# Shaping a minibinder against a bacterial thioredoxin

A tryptophan in a loop is the landmark of this site on the thiol reductase thioredoxin of Ligilactobacillus salivarius. The site also includes a β-strand with an edge open for backbone pairing and a helix bearing nonpolar side chains.

Target sequence: MYNYFRNYQYKKRIKKCEKLKEISIHQFKDLLNNEKKEFVLLGRPNCIYCRKYLPKIISSLEKNNISAYYLNVEEIPVEEGKEMFDKIKIEWLPSLIWIRSKNKVEILNTYSSSSAISLWLKGTLQLK

Starting minibinder, 81 residues: QVERLGDYLIYRYEVARGIELRVALPAGSPGREESARAIAAIYRRLAERRKGLGYISLWHIADSPPEALESAEAILRRAEN

Folding the sequences together gives this model.
Amino acid sequence: MYNYFRNYQYKKRIKKCEKLKEISIHQFKDLLNNEKKEFVLLGRPNCIYCRKYLPKIISSLEKNNISAYYLNVEEIPVEEGKEMFDKIKIEWLPSLIWIRSKNKVEILNTYSSSSAISLWLKGTLQLK
Amino acid sequence: QVERLGDYLIYRYEVARGIELRVALPAGSPGREESARAIAAIYRRLAERRKGLGYISLWHIADSPPEALESAEAILRRAEN
Repeated sequence: MYNYFRNYQYKKRIKKCEKLKEISIHQFKDLLNNEKKEFVLLGRPNCIYCRKYLPKIISSLEKNNISAYYLNVEEIPVEEGKEMFDKIKIEWLPSLIWIRSKNKVEILNTYSSSSAISLWLKGTLQLK
Repeated sequence: QVERLGDYLIYRYEVARGIELRVALPAGSPGREESARAIAAIYRRLAERRKGLGYISLWHIADSPPEALESAEAILRRAEN
């Protein structure tokens, strides 16, 4: 009951946020192989830190007028997810990543404040 | 290797082959360099068993050196479970 309510609120926040667009694992793989620079949020409703930090992440995206894709890792077959995330070194959730180029990924590992997240968003966009 | 981004200083470390760590701390915060070095040591332990595929850049950002170290230690504990 309590986890259902938390999961529902998390999913509702994702769907309501105009700065987030949910994608599939297939679309995520395409983004990794694409040279278009994109932000991707990796998370899942059953993650305490994902639920805790989502409001801060959304606030930073909206405040900076920056869009990102969202990938729900719970919807990925376990072996496919493990293979993919071992290749790009995703060990923790949530993970906000910036696909800088085909072989370069920037990963934010901490979500201490909306200002810190905003610093990361702006800093990565200045990388060429 | 120190960069500036707004009011933060960014300390860069190579923590493993193909894995770079950026620790971002407020420029005026005391103990920032020592904390950044301690955080880098934690990340080197985390990265020790991994092989990079391409270039990975990890960012560790906090609003104070004690908070930054505490969060790094928490990440290490999560990885050891």

At the start, the binder's fifth strand pairs with the target backbone from Asn103 to Asn109, while binder Leu46 and Ile75 rest against the landmark, target Trp92. All structures and outcomes here come from computation, not from binding measurements. Each variant is built from, and compared with, the baseline, meaning the best design so far. Mutations always refer to the binder.

## 1. p.Arg50Ile and p.Ser57Ile

Arg50, in the fourth strand, lies against target Lys89 and forms a salt bridge with Glu91. Ser57, in the fifth, hydrogen-bonds to target Glu106. With isoleucine at both positions, the modelled interface improves, and this variant becomes the baseline.

The binder shifts. Its Ile50 and Tyr43 now meet target Trp92, while Ile57 keeps its backbone pairing and leans on target Lys104 and Glu106. Added nonpolar contact probably outweighs the lost salt bridges and hydrogen bonds, though neither mutation can be credited alone.

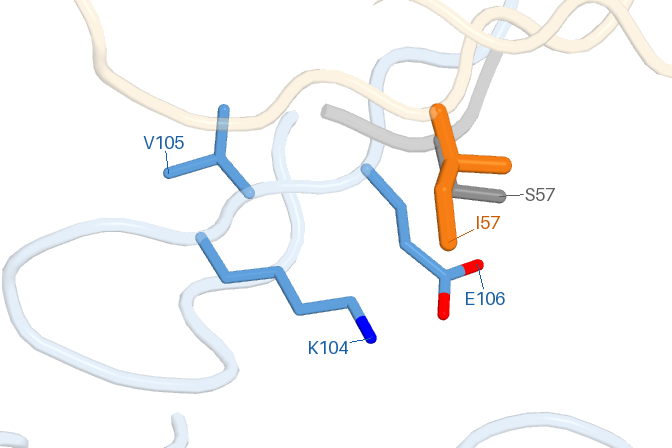
The p.Ser57Ile site beside target Lys104, Val105 and Glu106, with the old side chain gray, the new one orange and target residues blue. These views use one predicted model apiece and draw its polar contacts as dashes; the discussion ignores those that don't recur across predictions.

## 2. p.Ile56Glu

Ile56, in the fifth strand, sits against target Ile107. With glutamate here, the design ranks far lower, and the baseline stands.

No reliable binding arrangement emerges. A carboxylate facing a nonpolar partner would give up water with little compensation, which likely disrupts the strand pairing.

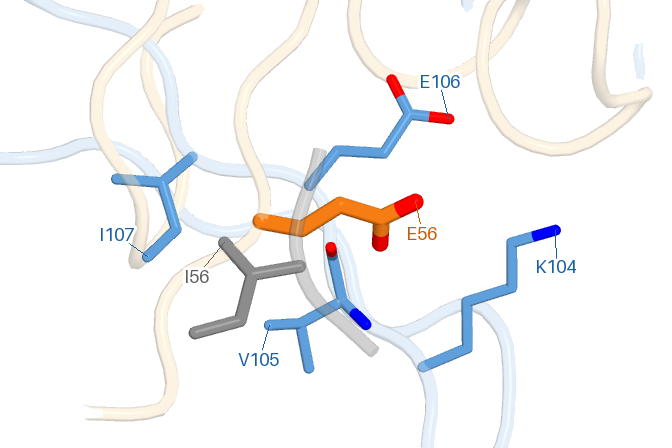
The p.Ile56Glu variant laid onto the baseline pose, beside target Lys104 to Ile107.

## 3. p.Tyr43Arg

Tyr43, in the first helix, contacts target Trp92. The predicted effect of arginine is strongly negative, so tyrosine stays.

The binder can no longer be placed with confidence. A flexible, charged side chain is presumably a poor substitute for a broad ring beside the target's indole.

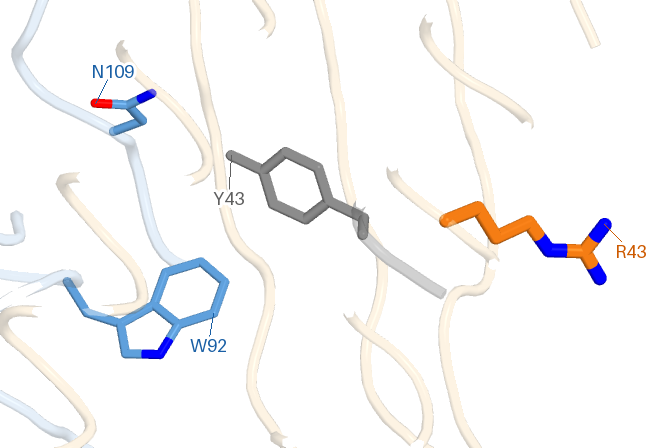
The p.Tyr43Arg variant superimposed on the baseline pose, with target Trp92 and Asn109.

## 4. p.Trp59Tyr, p.Ile75Ala and p.Arg78His

Trp59, in the fifth strand, hydrogen-bonds to target Glu106 and contacts Ile107, Leu108 and Trp120. In the second helix, Ile75 touches target Glu91 and Tyr111, and Arg78 touches target Tyr49 and hydrogen-bonds to Tyr111. The triple variant ranks much worse and is discarded.

Tyr59 keeps the backbone pairing and much of the packing but lacks the side-chain hydrogen bond. Ala75 and His78 scarcely reach the target. All three side chains shrink, and any of them could contribute to the loss.

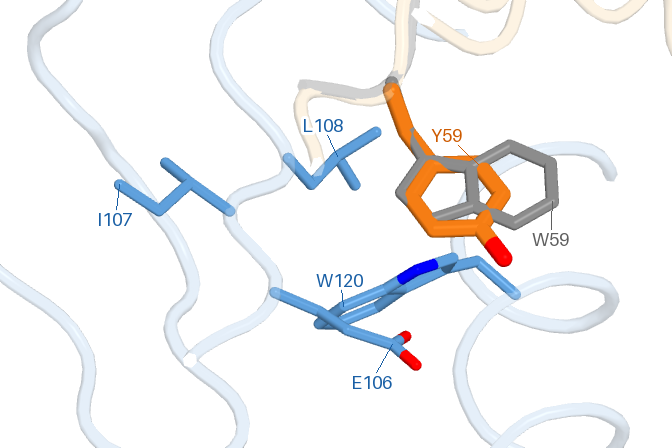
The p.Trp59Tyr site with target Glu106, Ile107, Leu108 and Trp120.

## 5. p.Leu53Met, p.Tyr55Ile and p.Ser71Val

Loop residue Leu53 contacts target Met84 and Val105. Tyr55, in the fifth strand, pairs with the backbone of target Asn103 and Val105 and lies against Lys104. Ser71, in the second helix, grazes target Tyr111. Together, the mutations leave the ranking essentially unchanged and are not adopted.

Ile55 reproduces the tyrosine's contacts, Val71 settles against target Tyr111, and Met53 only brushes target Lys87. Small gains and losses may cancel.

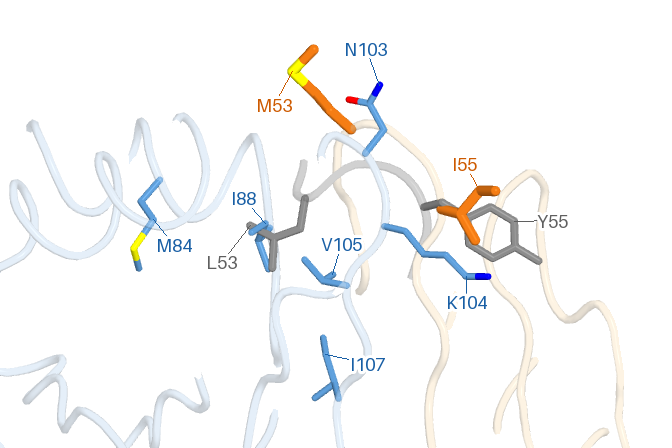
The p.Tyr55Ile and p.Leu53Met sites near target Met84, Asn103, Lys104 and Val105.

## 6. p.Ile50Val

Ile50 rests on target Trp92, and valine shortens it by one carbon. The predicted effect is neutral, and isoleucine remains.

Val50 contacts target Lys87 instead, as does binder Ile56. These contacts may offset the one lost at the tryptophan.

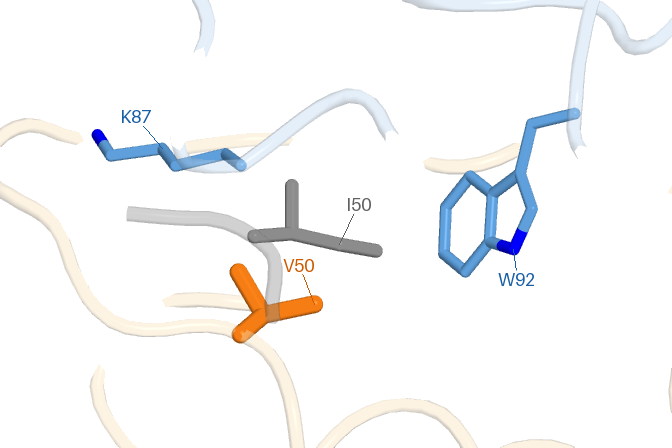
The p.Ile50Val site with target Lys87 and Trp92.

## 7. p.Ile61Asn and p.Arg78Met

Ile61, in the fifth strand, nestles against target Leu108 and Trp120, while Arg78 engages target Tyr49 and Tyr111. This variant is expected to be a weaker binder and is set aside.

Asn61 trades nonpolar packing for a hydrogen bond to the backbone of target Ala116. Met78 loses its hydrogen bond but spreads over target Tyr49, Trp92 and Leu93. The lost packing at position 61 seems the likelier cost, although the pair does not isolate it.

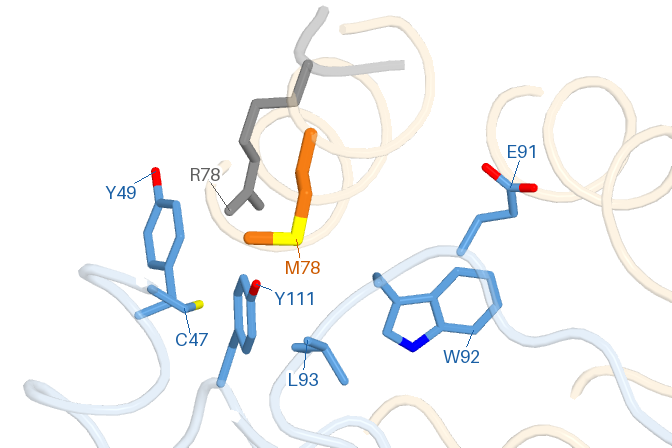
The p.Arg78Met site near target Tyr49, Trp92, Leu93 and Tyr111.

## 8. p.Ala79Thr

Ala79, in the second helix, touches target Glu91. With threonine, the design ranks about level with the baseline, which is kept.

Thr79 only skims target Glu91 and Trp92, while binder Ile75 gains contact with that tryptophan. The small polar side chain apparently adds little.

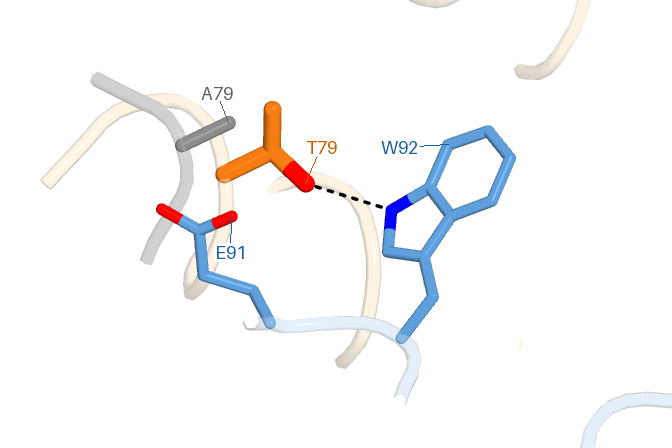
The p.Ala79Thr site with target Glu91 and Trp92.

## 9. p.Tyr43Val and p.Leu58Val

Tyr43 lies against target Trp92, and Leu58, in the fifth strand, against target Ile107. When both become valine, the modelled interface deteriorates sharply, and neither mutation is retained.

The prediction finds no convincing placement. Valine may be too short to reach either partner, but the two effects cannot be separated.

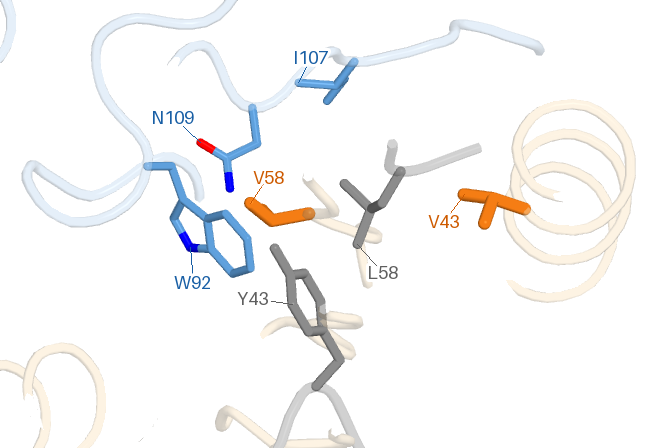
The p.Tyr43Val and p.Leu58Val variant laid onto the baseline pose, with target Trp92, Ile107 and Asn109.

## 10. p.Leu5Val, p.Ile57Val and p.Ala79Leu

Leu5, in the first strand, contacts target Leu119. Ile57 lies along target Lys104 and Glu106, and Ala79 touches target Glu91. The combination ranks higher and becomes the baseline.

Val57 preserves the strand pairing, and Leu79 reaches target Trp92 as well as Glu91. Binder Val5, Tyr8 and Ile10 gather around target Leu125, and binder Glu3 meets target Leu127. The gain plausibly comes from engaging this C-terminal tail, covering more of the tryptophan, or both.

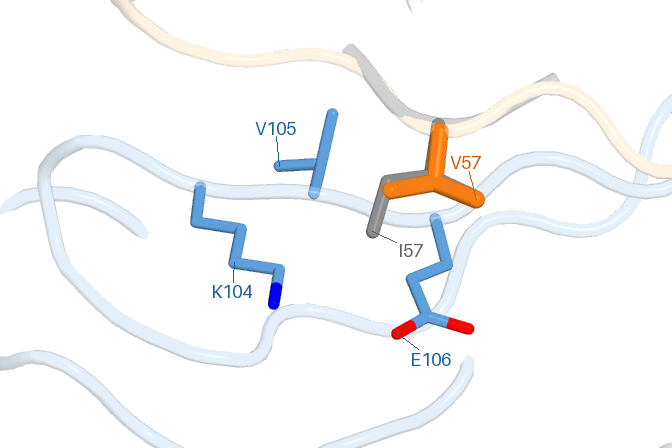
The p.Ile57Val site with target Lys104, Val105 and Glu106.

## 11. p.Trp59Phe

Trp59 now contacts target Leu108, Trp120 and Leu125 and still hydrogen-bonds to Glu106. The phenylalanine variant is expected to be a much weaker binder, so tryptophan stays.

Phe59 still reaches target Leu108 and Trp120, but its ring has no hydrogen-bond donor and misses Leu125. Binder Glu3, Val5 and Tyr8 also lose contacts with the target's tail. This single mutation suggests that the indole supplies both a polar anchor and a platform for the tail.

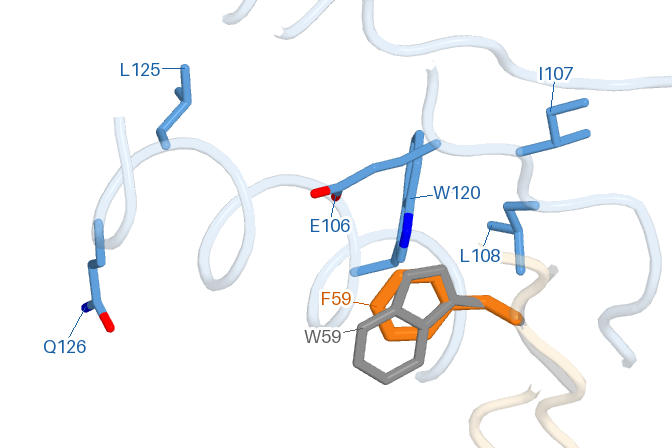
The p.Trp59Phe site near target Glu106, Leu108, Trp120 and Leu125.

## 12. p.Tyr43Val and p.Ser71Met

Tyr43 contacts target Trp92, and Ser71 now rests against target Tyr111. This pair has a large negative predicted effect and is dropped.

No dependable complex is obtained. Methionine may crowd position 71, but suspicion falls more on position 43, since every variant so far that replaces its tyrosine behaves this way.

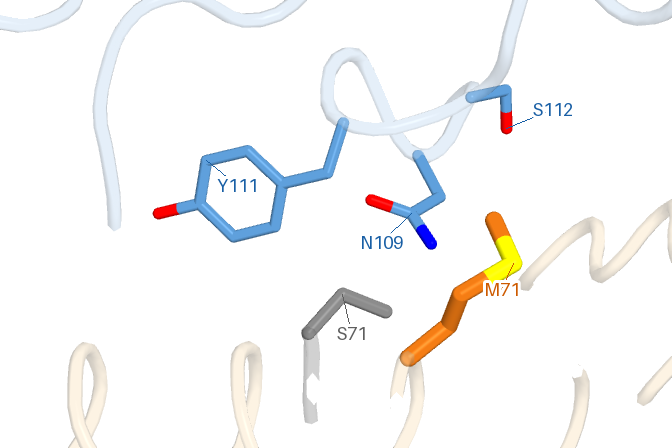
The p.Ser71Met site with target Asn109, Tyr111 and Ser112.

## 13. p.Ile50Gly and p.Trp59Phe

Ile50 touches target Trp92, while Trp59 engages target Glu106, Leu108, Trp120 and Leu125. The variant ranks far worse, leaving the baseline in place.

The binder shifts, and Gly50 merely grazes target Lys87. Phe59 reaches the target's tail this time, yet lacks the side-chain hydrogen bond, and binder Glu3, Tyr8 and Ile10 lose tail contacts. Because p.Trp59Phe is very costly alone, the glycine's share is unknown.

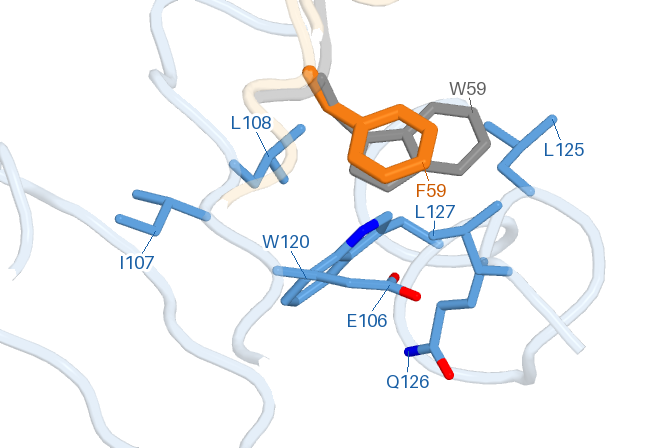
The p.Trp59Phe site near target Glu106, Trp120 and Leu125 to Leu127.

## 14. p.Lys51Leu, p.Tyr55His and p.Leu58Ile

Lys51, in the fourth strand, pairs with the backbone of target Lys89. Tyr55 leans on target Lys104, and Leu58 on target Trp92 and Ile107. The modelled interface deteriorates, and the mutations are not carried forward.

Leu51 loses its backbone pairing, as does neighbouring Gly52. His55 keeps its backbone bonds but leaves target Lys104, and Ile58 leaves target Ile107. These scattered losses probably outweigh the contacts gained by binder Ile50 and Trp59.

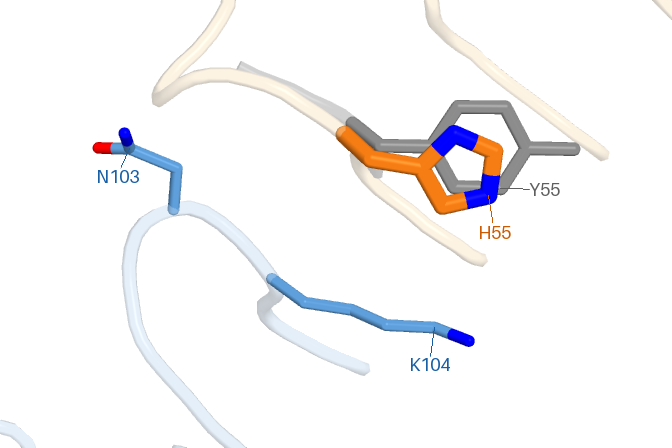
The p.Tyr55His site with target Asn103 and Lys104.

## 15. p.Tyr8Trp and p.Val57Arg

Tyr8, in the second strand, contacts target Leu119 and Leu125, and Val57 lies against target Glu106. The double variant ranks lower, so the baseline holds.

Trp8 keeps the same partners. Arg57 forms a salt bridge with target Glu106 but also approaches the positive charge of target Arg100, and binder Arg12 and Arg22 lose touch with target Leu127. Repulsion and a loosened tail may cost more than the salt bridge returns.

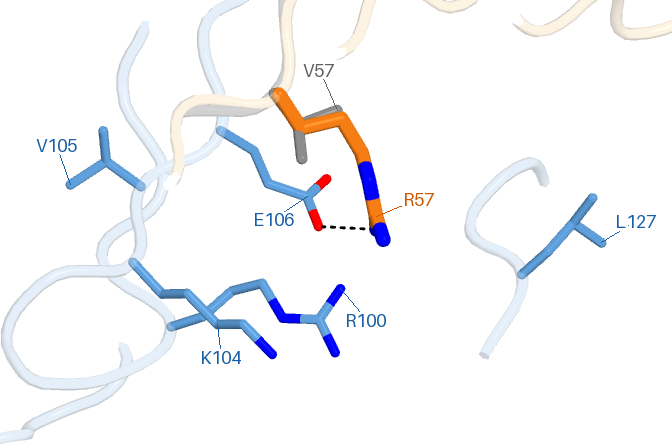
The p.Val57Arg site near target Arg100, Glu106 and Leu127.

## 16. p.Arg49Gln and p.Leu58Tyr

Loop residue Arg49 rests on target Glu91, and Leu58 contacts target Trp92 and Ile107. The predicted effect is severely negative, and both mutations are rejected.

The binder's position becomes too uncertain to read contacts from. Tyrosine may be too bulky or polar for the leucine's space, and removing a positive charge near target Glu91 could also matter.

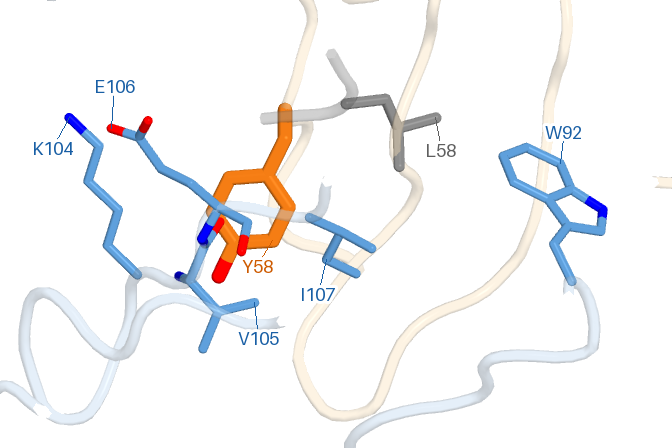
The p.Leu58Tyr site superimposed on the baseline pose, with target Trp92 and Lys104 to Ile107.

## 17. p.Arg12Gln and p.Arg22Phe

Arg12 and Arg22, in the second and third strands, both touch target Leu127, and Arg22 sits near the like charge of target Lys104. This variant ranks much lower and is not kept.

Phe22 retains contact with target Leu127, but Gln12 has no steady partner. Elsewhere, binder residues 51 to 53 lose their backbone bonds to target Lys87 and Lys89. That loss may matter, though the local contacts do not explain how it arises.

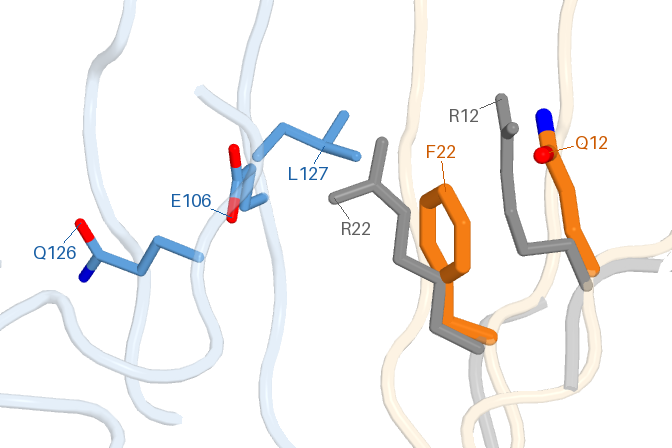
The p.Arg22Phe and p.Arg12Gln sites with target Glu106, Gln126 and Leu127.

## 18. p.Arg78Phe

Arg78 lies against target Tyr49 and hydrogen-bonds to target Tyr111 and the backbone of Leu93. With phenylalanine, the design is expected to be a stronger binder and becomes the baseline.

Phe78 gives up those hydrogen bonds and fits against target Cys47, Tyr49, Trp92 and Leu93. A rigid nonpolar ring likely suits this hydrophobic patch better than a charged group does. Histidine and methionine appear here only alongside other mutations, so their variants do not contradict this reading.

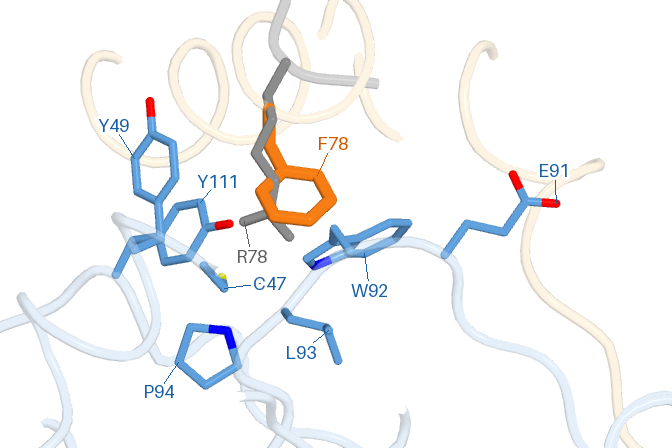
The p.Arg78Phe site near target Cys47, Tyr49, Trp92, Leu93 and Tyr111.

## What this target wants from a binder

The best design overall is variant 18, which ranks far higher than the start and has a confidently predicted interface. Relative to the starting sequence, it carries p.Leu5Val, p.Arg50Ile, p.Ser57Val, p.Arg78Phe and p.Ala79Leu.

Final sequence: QVERVGDYLIYRYEVARGIELRVALPAGSPGREESARAIAAIYRRLAERIKGLGYIVLWHIADSPPEALESAEAILRFLEN

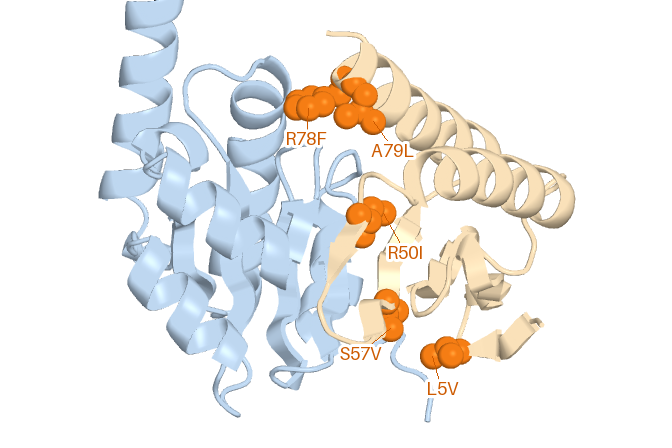
The whole final complex, with the target pale blue, the binder pale orange and side chains that differ from the start as orange spheres.

The predictions favor a binder strand paired with target residues 103 to 109 and carrying mostly nonpolar side chains: Ile56, a β-branched residue at 57, Leu58, Trp59 and Ile61. Single mutations support Ile56 and Trp59 most directly, and the tryptophan combines broad packing with a hydrogen bond to target Glu106.

They also favor an aromatic and aliphatic collar around target Trp92, built from binder Tyr43, Leu46, Ile50, Ile75, Phe78 and Leu79. The rings at 43 and 78 have the clearest support, and valine is tolerated at 50. At the margins, the preferred designs hold target Leu125 and Leu127 against the binder's first three strands and keep backbone bonds from binder Lys51 and Leu53 to target Lys89 and Lys87.

The changes to avoid, according to the predictions, are glutamate at binder position 56, loss of the ring at 43 and a smaller ring at 59. Evidence from combined mutations also argues, less firmly, against reshaping Leu58, placing asparagine at 61 or arginine at 57, and replacing Arg12 and Arg22 together.